# Nanobody mutations against a Noviherbaspirillum DUF6471 protein

The chemical problem at this site was its mixed surface: nonpolar helical side chains lay alongside both acidic and basic residues, so a binder had to cover oily groups without stranding charges away from water. The target was the DUF6471 domain-containing protein from Noviherbaspirillum denitrificans, possibly one domain of it, and the binder was a 121-residue nanobody. All structures and outcomes were computed predictions, not measurements.

Target sequence: MDWGGEARRILKTEMQALSWGYRDLSEHLGILGVEMDPPAINRRINRGNFSAAFLLMCLKAMRLRIDVVPEGSAPKRRAEREKPIDALESVIEIWGTKAR

Starting nanobody: QVQLVESGGGLVQAGDSLRLSCAASGLTLNSALMGWFRQAPGREREFVASIVWGNGKTYGTDSVKGRFAISRDNAKNTMYLQMNSLKPEDTAVYYCAAKDLLGDFGDSIYWGQGTQVTVSS

Predicted structure:
Amino acid sequence: MDWGGEARRILKTEMQALSWGYRDLSEHLGILGVEMDPPAINRRINRGNFSAAFLLMCLKAMRLRIDVVPEGSAPKRRAEREKPIDALESVIEIWGTKAR
Amino acid sequence: QVQLVESGGGLVQAGDSLRLSCAASGLTLNSALMGWFRQAPGREREFVASIVWGNGKTYGTDSVKGRFAISRDNAKNTMYLQMNSLKPEDTAVYYCAAKDLLGDFGDSIYWGQGTQVTVSS
Repeated sequence: MDWGGEARRILKTEMQALSWGYRDLSEHLGILGVEMDPPAINRRINRGNFSAAFLLMCLKAMRLRIDVVPEGSAPKRRAEREKPIDALESVIEIWGTKAR
Repeated sequence: QVQLVESGGGLVQAGDSLRLSCAASGLTLNSALMGWFRQAPGREREFVASIVWGNGKTYGTDSVKGRFAISRDNAKNTMYLQMNSLKPEDTAVYYCAAKDLLGDFGDSIYWGQGTQVTVSS
């Protein structure tokens, strides 16, 4: 098993579900206070040996978290995600719909 | 215990400027998303502007774009909202808010008590 390849696949799969490029991920990492330009993100993801912390912050930038479940558990059905169009909409979503 | 205290509101005439302040205590601001909201009588509270404390990036709605500027002073743990070219429709109670972007699993938003801004024509 290529564990670095699996970590890379997780990030790329979730980015693809949002139709995000590295520019989008860079912008949303910036909302979390993490500055990393798109080429640096590209290199770090494709190398595949990035830290667990990097994985978690990228997932949080995409508004995801990890749940740990026993192997063989039924897949949890995911609600269809409303992807943000731009950074302002993402910031508003972070505050929640009640803050509008 | 987190506390947010707004100040700087008042009665002004259309076209005037005001600067609101929000002093924060009891919160580690390095990982905070901070913002200003406003609520006019009979209306829902609405988002005005936000700042990511750690890197200073700011975000604001189209209705205030170019007129309002959000900023921070790290040394004083204070966020500001500079409001220029004020209009009567800007009349509202202005609230500062804070959220820890790195918080565990809670979605708690901390709110100030609000400061009144009244803009007469």

Numbering runs sequentially along each chain, without an antibody scheme. Each mutant was made from, and compared with, the best nanobody so far, called the reference.

## Asn55 to Glu

Asn55 in CDR2 hydrogen-bonded to the target's Gly30 backbone and rested against its Glu35. The predicted verdict on glutamate was a loss. The mutant could not be placed reliably. Glutamate lacks the amide's hydrogen-bond donor and probably also repelled the target's Glu35.

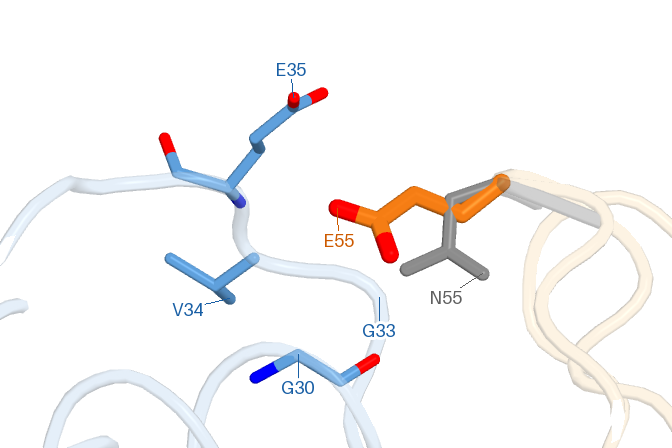
Asn55 to Glu near target Gly30, Gly33, Val34 and Glu35, with the old side chain gray, the new one orange and target residues blue. In every panel, a dashed line is a polar contact in that particular model; the discussion ignores those that don't recur across predictions.

## Ser50 to Leu and Ile109 to Asn

Both residues met the target's Trp95, Ser50 in CDR2 through a hydrogen bond and Ile109 in CDR3 through packing. Introducing leucine and asparagine together impaired predicted binding. No dependable pose emerged. Leucine cannot make the serine's bond, a plausible cause, although the two mutations were not separated.

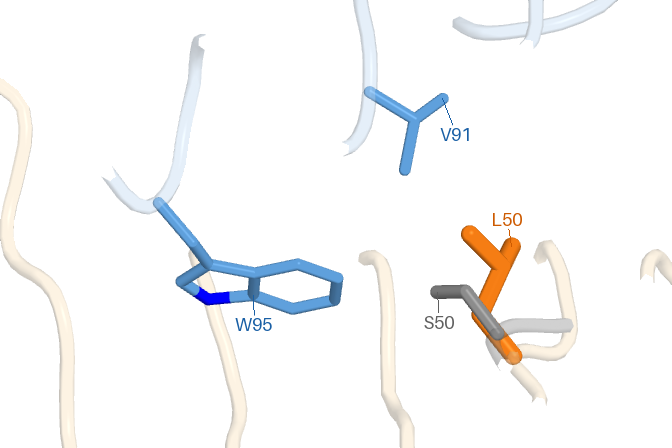
Ser50 to Leu beside target Val91 and Trp95.

## Ile109 to Gly

Next came glycine in place of Ile109, which lay against the target's Trp95. It helped predicted binding, and the mutant became the reference. Gly109 made no lasting contact, but the binder's Phe105 now reached the target's Arg63. Removing a branched side chain may have let CDR3 settle differently.

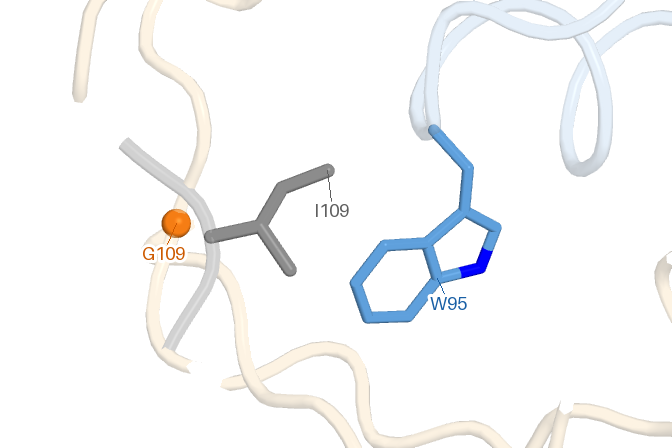
Ile109 to Gly beside target Trp95.

## Gly54 to Glu and Gly103 to Arg

Gly54 in CDR2 had no consistent partner, while the backbone of Gly103 in CDR3 hydrogen-bonded to the target's Lys60. With glutamate and arginine, modelled binding was stronger than the reference's, and both were carried forward.

Glu54 rested on the target's Gly33. Arg103 kept the bond to the target's Lys60, and the binder's Leu101 backbone added another. Neither new charge formed a salt bridge, so added packing or firmer loops may have mattered, but neither mutation could be credited alone.

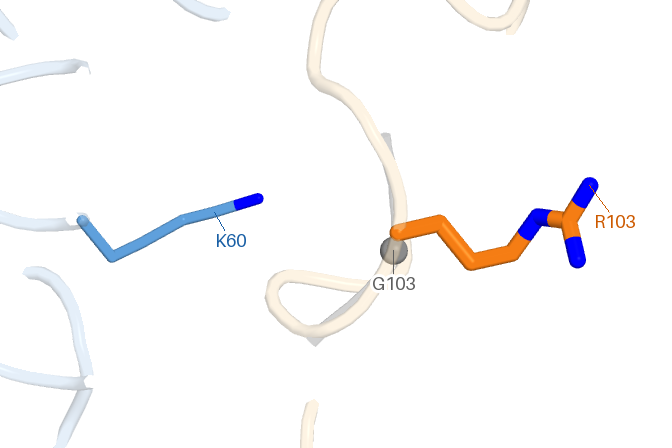
Gly103 to Arg beside target Lys60.

## Tyr59 to Asp

Tyr59 in CDR2 covered the target's Ile31, Ala87, Leu88 and Val91. The computed verdict on aspartate was a large loss. The prediction settled on no convincing complex. A short carboxylate presumably could not cover this nonpolar patch and was costly to bury there.

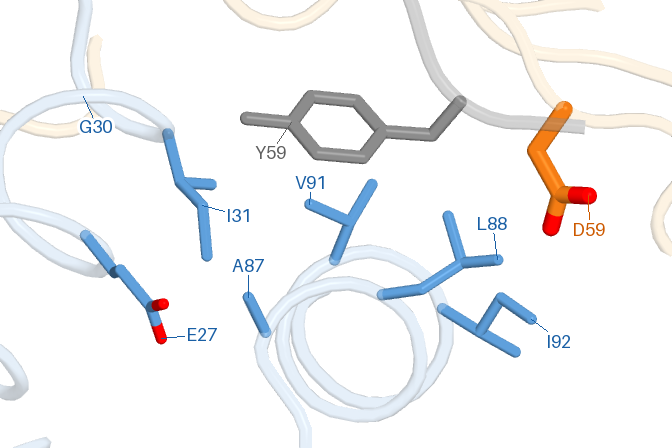
Tyr59 to Asp among target Glu27, Gly30, Ile31, Ala87, Leu88, Val91 and Ile92.

## Phe105 to Glu

Phe105 in CDR3 lay against the target's Lys60, Arg63 and Ile94. Glutamate here weakened predicted binding. It held no contact despite the basic residues available, and the binder's Arg103 lost its backbone bond to the target's Lys60. The ring had probably anchored the loop against the isoleucine and the hydrocarbon stems of those basic side chains.

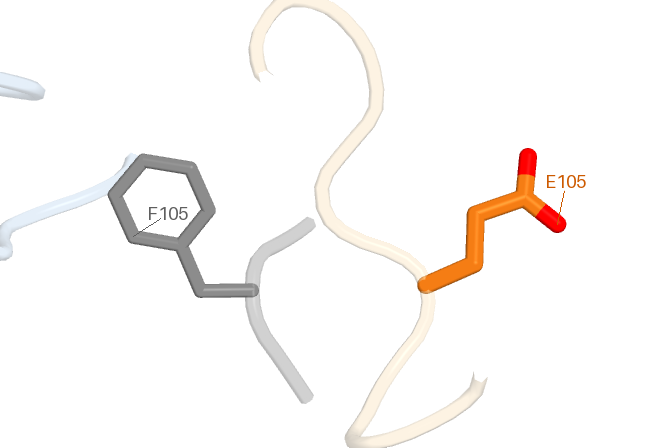
Phe105 to Glu, with the old binder laid onto the new pose and no target residue near enough to draw.

## Gly106 to Trp

Tryptophan was then tried at Gly106, a CDR3 residue with no regular target contact. It hurt modelled binding. Trp106 found no partner either, so the contacts did not explain the loss; the loop may have needed glycine's flexibility.

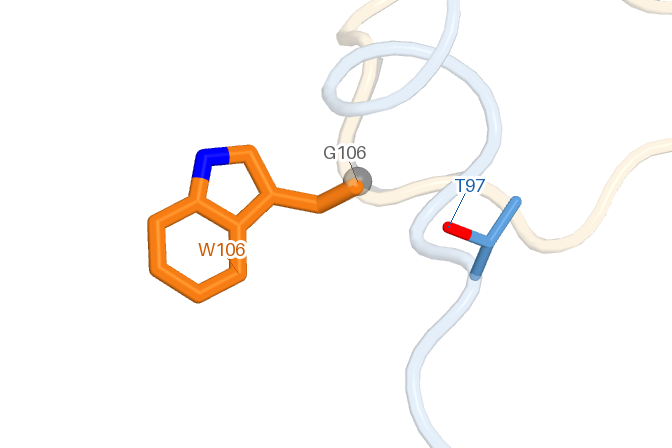
Gly106 to Trp near target Thr97.

## Gly35 to Trp

The binder's Gly35 in CDR1 only grazed the target's Trp95. Expected binding for the tryptophan mutant fell far below the reference's. No trustworthy pose was found. The absence of a side chain had probably left room for the target's indole ring, which a second indole would crowd out.

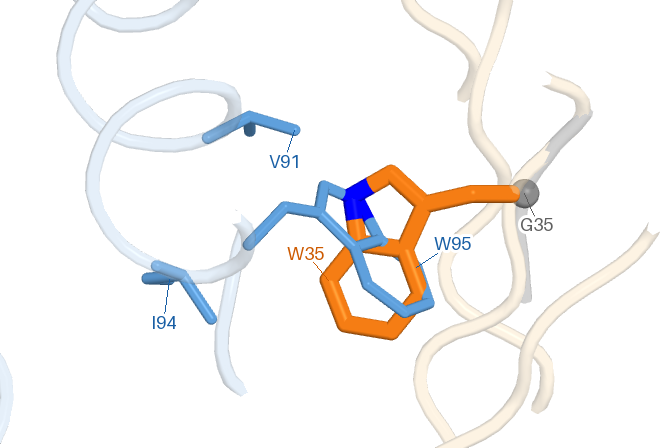
Gly35 to Trp, laid onto the earlier design's pose, beside target Val91, Ile94 and Trp95.

## Leu101 to Glu

Leu101 in CDR3 packed against the target's Leu32 and bonded through its backbone to the target's Lys60. Glutamate was predicted to be a loss.

Glu101 nevertheless touched the target's Leu32, Lys60 and Ile94 and formed salt bridges with its Lys60 and Arg63. Elsewhere, the binder's Tyr59 gained a hydrogen bond to the target's Glu27, and the binder's Leu102 reached the target's Leu32. However, the bonds from the binder's Asn55 to the target's Gly30 and from the binder's Arg103 to the target's Lys60 disappeared. The ion pairs apparently did not repay this rearrangement and the cost of a charge among nonpolar residues.

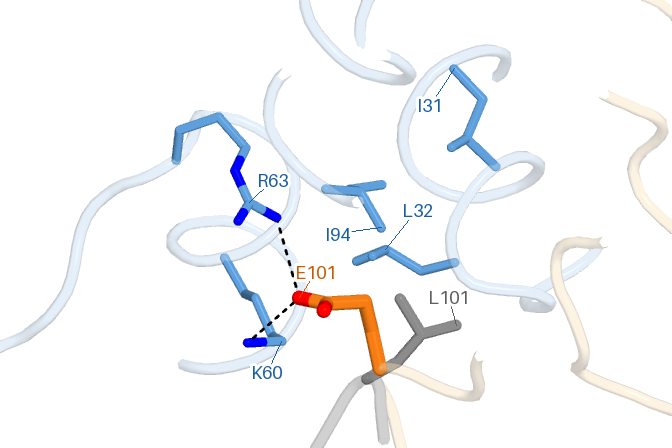
Leu101 to Glu among target Ile31, Leu32, Lys60, Arg63 and Ile94.

## Val52 to Ile and Phe105 to Val

Val52 in CDR2 sat on the target's Ile31, and Phe105 on its Lys60, Arg63 and Ile94. Together, isoleucine and valine severely impaired predicted binding.

Ile52 kept its contact, whereas Val105 held none, and the binder's Arg103 again lost its backbone bond. The resemblance to the Glu105 mutant pointed to the missing ring, though Ile52 may have contributed, since the binder's Tyr59 also slipped off the target's Ile31.

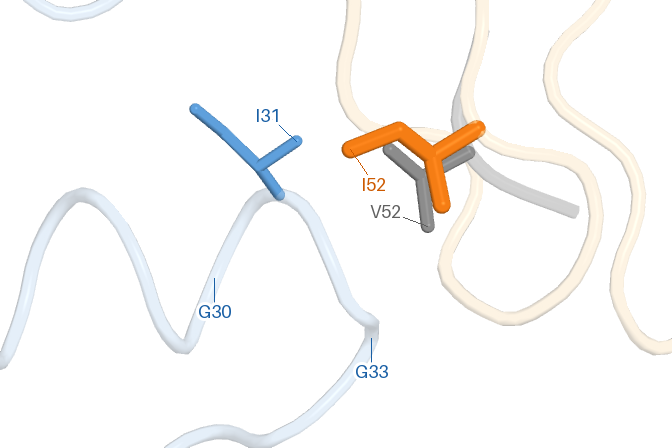
Val52 to Ile beside target Gly30, Ile31 and Gly33.

## Asn55 to His and Leu101 to Phe

In this reference, Asn55 touched the target's Gly33 and hydrogen-bonded to its Gly30 backbone and Glu35, while Leu101 met its Leu32 and Lys60. The histidine and phenylalanine pair hurt computed binding.

Both rings kept most of those contacts, and the binder's Phe105 gained the target's Leu32, but His55 lacked the bond to the target's Glu35. That bond may have mattered, although the effect of Phe101 was not isolated.

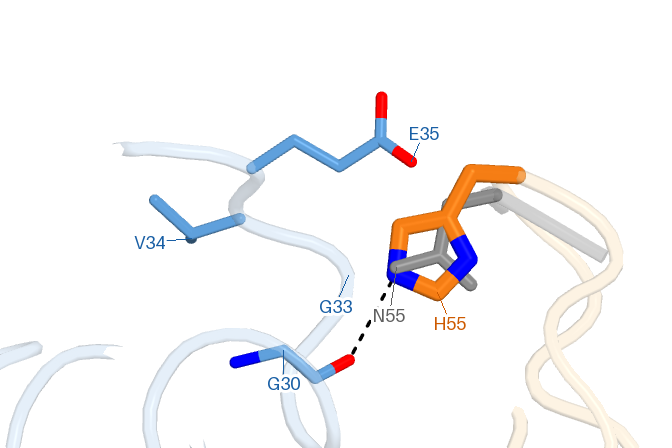
Asn55 to His near target Gly30, Gly33, Val34 and Glu35.

## Leu33 to Phe and Leu102 to Asn

The binder's Leu33 in CDR1 rested on the target's Ile94 and Trp95, and Leu102 in CDR3 brushed its Lys60. With phenylalanine and asparagine, predicted binding was much weaker than the reference's.

Phe33 additionally reached the target's Ile31 and Val91, while Asn102 stayed marginal. Yet the binder's Glu54, Asn55 and Tyr59 lost their packing on the target's Gly33, Glu35 and Leu88, respectively. The larger ring may have displaced CDR2, though either mutation could have been responsible.

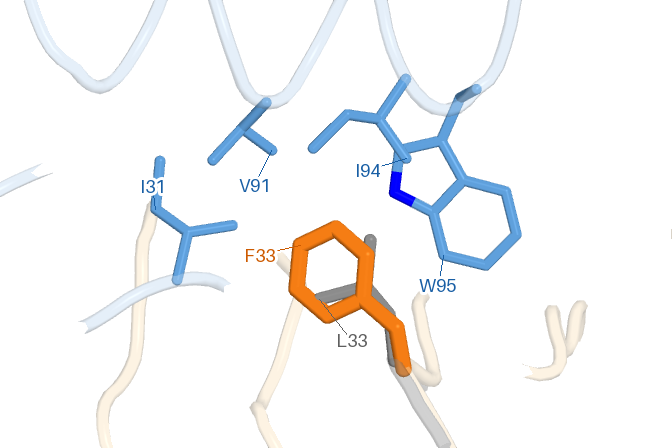
Leu33 to Phe among target Ile31, Val91, Ile94 and Trp95.

## Val52 to Gln

Val52 made a nonpolar contact with the target's Ile31. The modelled verdict on glutamine was a heavy loss. The binder's position became uncertain, and a longer, polar side chain probably suited this snug spot poorly.

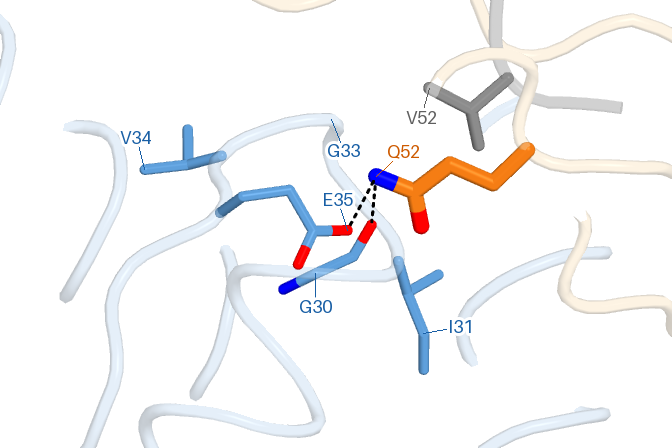
Val52 to Gln near target Gly30, Ile31, Gly33, Val34 and Glu35.

## Met34 to Leu

The binder's Met34 in CDR1 made only glancing contact with the target's Trp95. Leucine left predicted binding about the same, and the reference was retained. Leu34 was equally peripheral, as might be expected at a position that usually faces the nanobody's core.

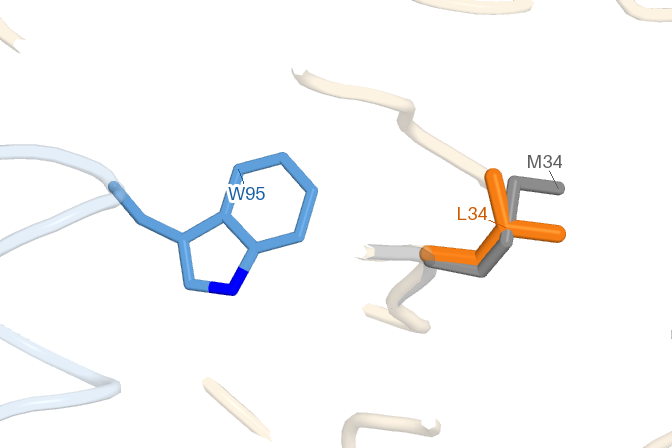
Met34 to Leu near target Trp95.

## Tyr59 to Phe and Ala97 to Glu

Tyr59 spanned the target's Ile31, Ala87, Leu88 and Val91, and Ala97 in CDR3 sat against its Trp95. Phenylalanine and glutamate together hurt predicted binding badly. Both kept the same partners, so lost contacts were not the explanation. Burying a carboxylate beside the indole seemed the likelier cause, but loss of the tyrosine hydroxyl could not be excluded.

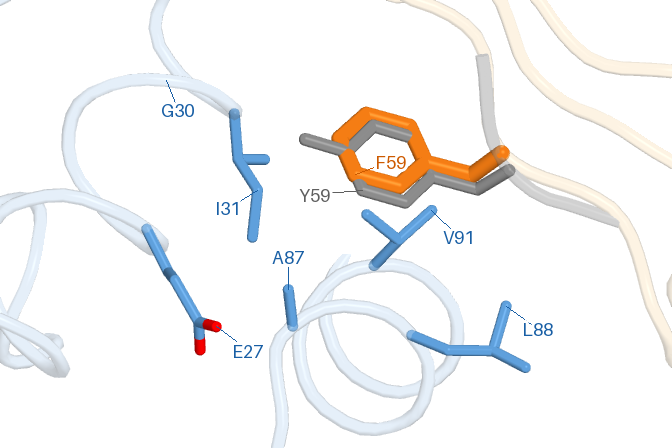
Tyr59 to Phe among target Glu27, Gly30, Ile31, Ala87, Leu88 and Val91.

## Ser50 to Thr and Tyr59 to Thr

Ser50 hydrogen-bonded to the target's Trp95, and Tyr59 covered the neighboring nonpolar patch. Computed binding for the double threonine mutant was far weaker than the reference's.

Both threonines merely skimmed the target, and the serine's bond was gone. The binder's Phe47 left the target's Trp95, and the binder's Val52 moved from the target's Ile31 to its Leu32. Losing the bond and the ring together apparently shifted the interface, in unknown shares.

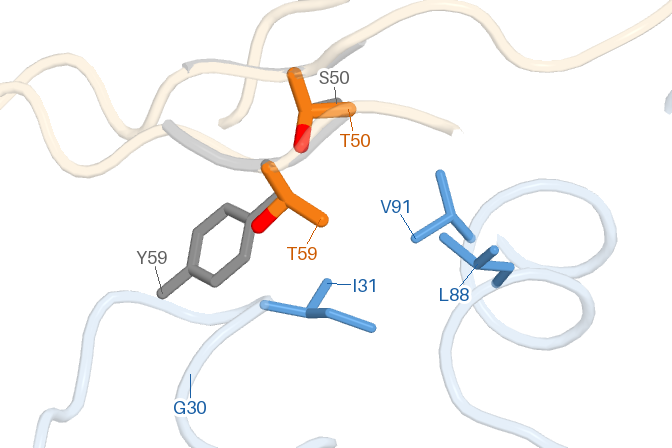
Ser50 to Thr and Tyr59 to Thr, with the old binder laid onto the new pose, near target Gly30, Ile31, Leu88 and Val91.

## Lys57 to Arg

Lys57 in CDR2 had no persistent contact with the target. The predicted verdict on arginine was a gain, making this mutant the reference. Arg57 lay against the target's Gly30 and formed a salt bridge with its Glu35. The flat guanidinium group, with its several donors, probably engaged this edge more steadily than lysine's amine.

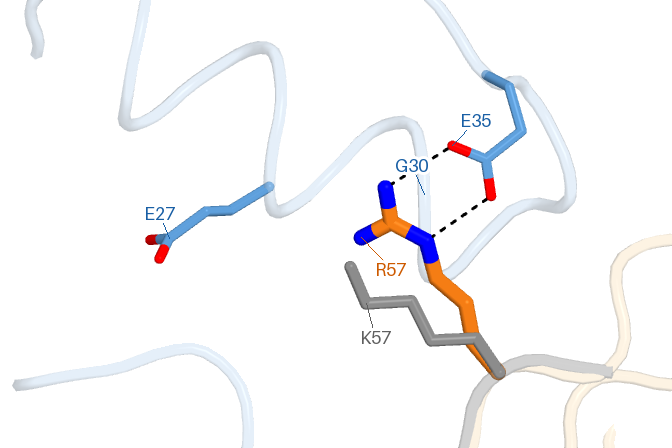
Lys57 to Arg near target Glu27, Gly30 and Glu35.

## Arg57 to Lys and Asp104 to Thr

Arg57 engaged the target's Gly30 and Glu35, while Asp104 in CDR3 lightly touched its Lys60 and Arg65. Introducing lysine and threonine sharply impaired modelled binding.

Lys57 kept the salt bridge but not the packing, Thr104 stayed marginal, and the binder's Tyr59 lost the target's Ile31. The drop exceeded the earlier gain from arginine, suggesting that Asp104 also mattered, perhaps through attraction to the nearby basic residues.

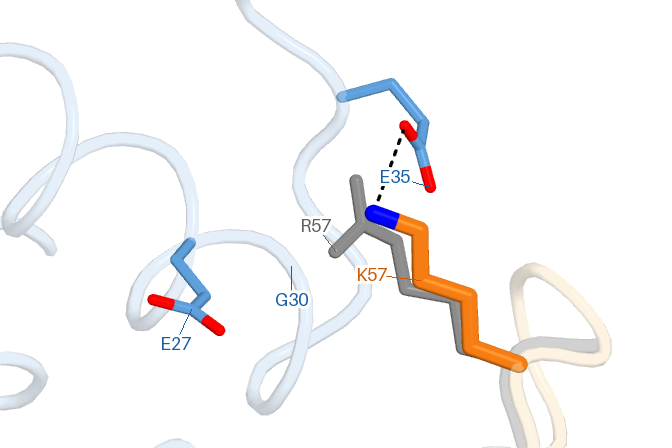
Arg57 to Lys near target Glu27, Gly30 and Glu35.

## Gly35 to Val

Valine was then tried at the binder's Gly35, at the fringe of the target's Trp95. It greatly hurt predicted binding. As with tryptophan, no reliable pose resulted, suggesting that even a modest branched side chain was too much for this space.

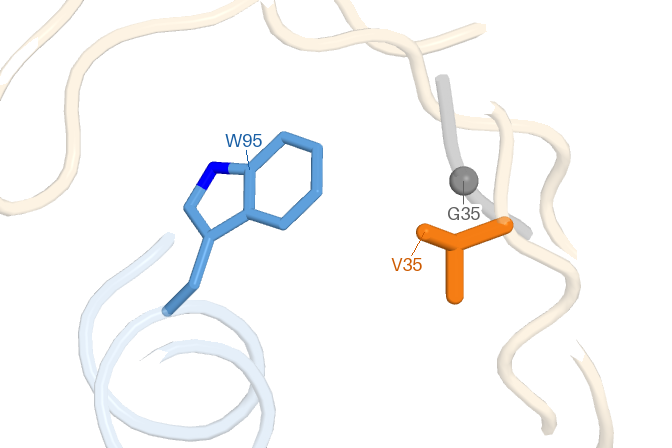
Gly35 to Val beside target Trp95.

## What this target wants from a binder

The best design combined Gly54 to Glu, Lys57 to Arg, Gly103 to Arg and Ile109 to Gly. Its predicted binding was far better than the starting nanobody's, and its interface was modelled with confidence.

Final nanobody: QVQLVESGGGLVQAGDSLRLSCAASGLTLNSALMGWFRQAPGREREFVASIVWENGRTYGTDSVKGRFAISRDNAKNTMYLQMNSLKPEDTAVYYCAAKDLLRDFGDSGYWGQGTQVTVSS

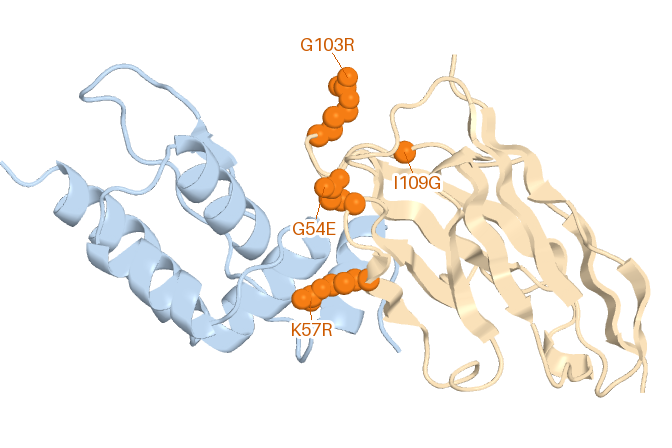
The final complex, with the target pale blue, the binder pale orange and side chains that differ from the start as orange spheres.

The predictions favored a close, uncrowded pocket for the target's Trp95. The binder lined it with nonpolar Leu33, Ala97 and framework Phe37 and Phe47, while Ser50 hydrogen-bonded to the tryptophan and Lys99 to the target's Ile94 backbone. Glycine was preferred at binder positions 35 and 109. The target's Ile31, Ala87, Leu88 and Val91 were best covered by the binder's aromatic Tyr59, with compact, nonpolar Val52 alongside.

At the edges, the predictions favored the binder's Asn55 and Arg57 as donor and cation for the target's Gly30 and Glu35. In CDR3, they favored Leu101 against the target's Leu32, a backbone bond from position 103 to its Lys60, and the Phe105 ring across its Lys60, Arg63 and Ile94.

The changes to avoid, by these predictions, were bulk at binder positions 35 and 106, glutamine at 52, and acidic side chains at 55, 59, 101, 105 and probably 97. Extra contacts, even salt bridges, did not improve predicted binding when the established packing and hydrogen bonds were disturbed.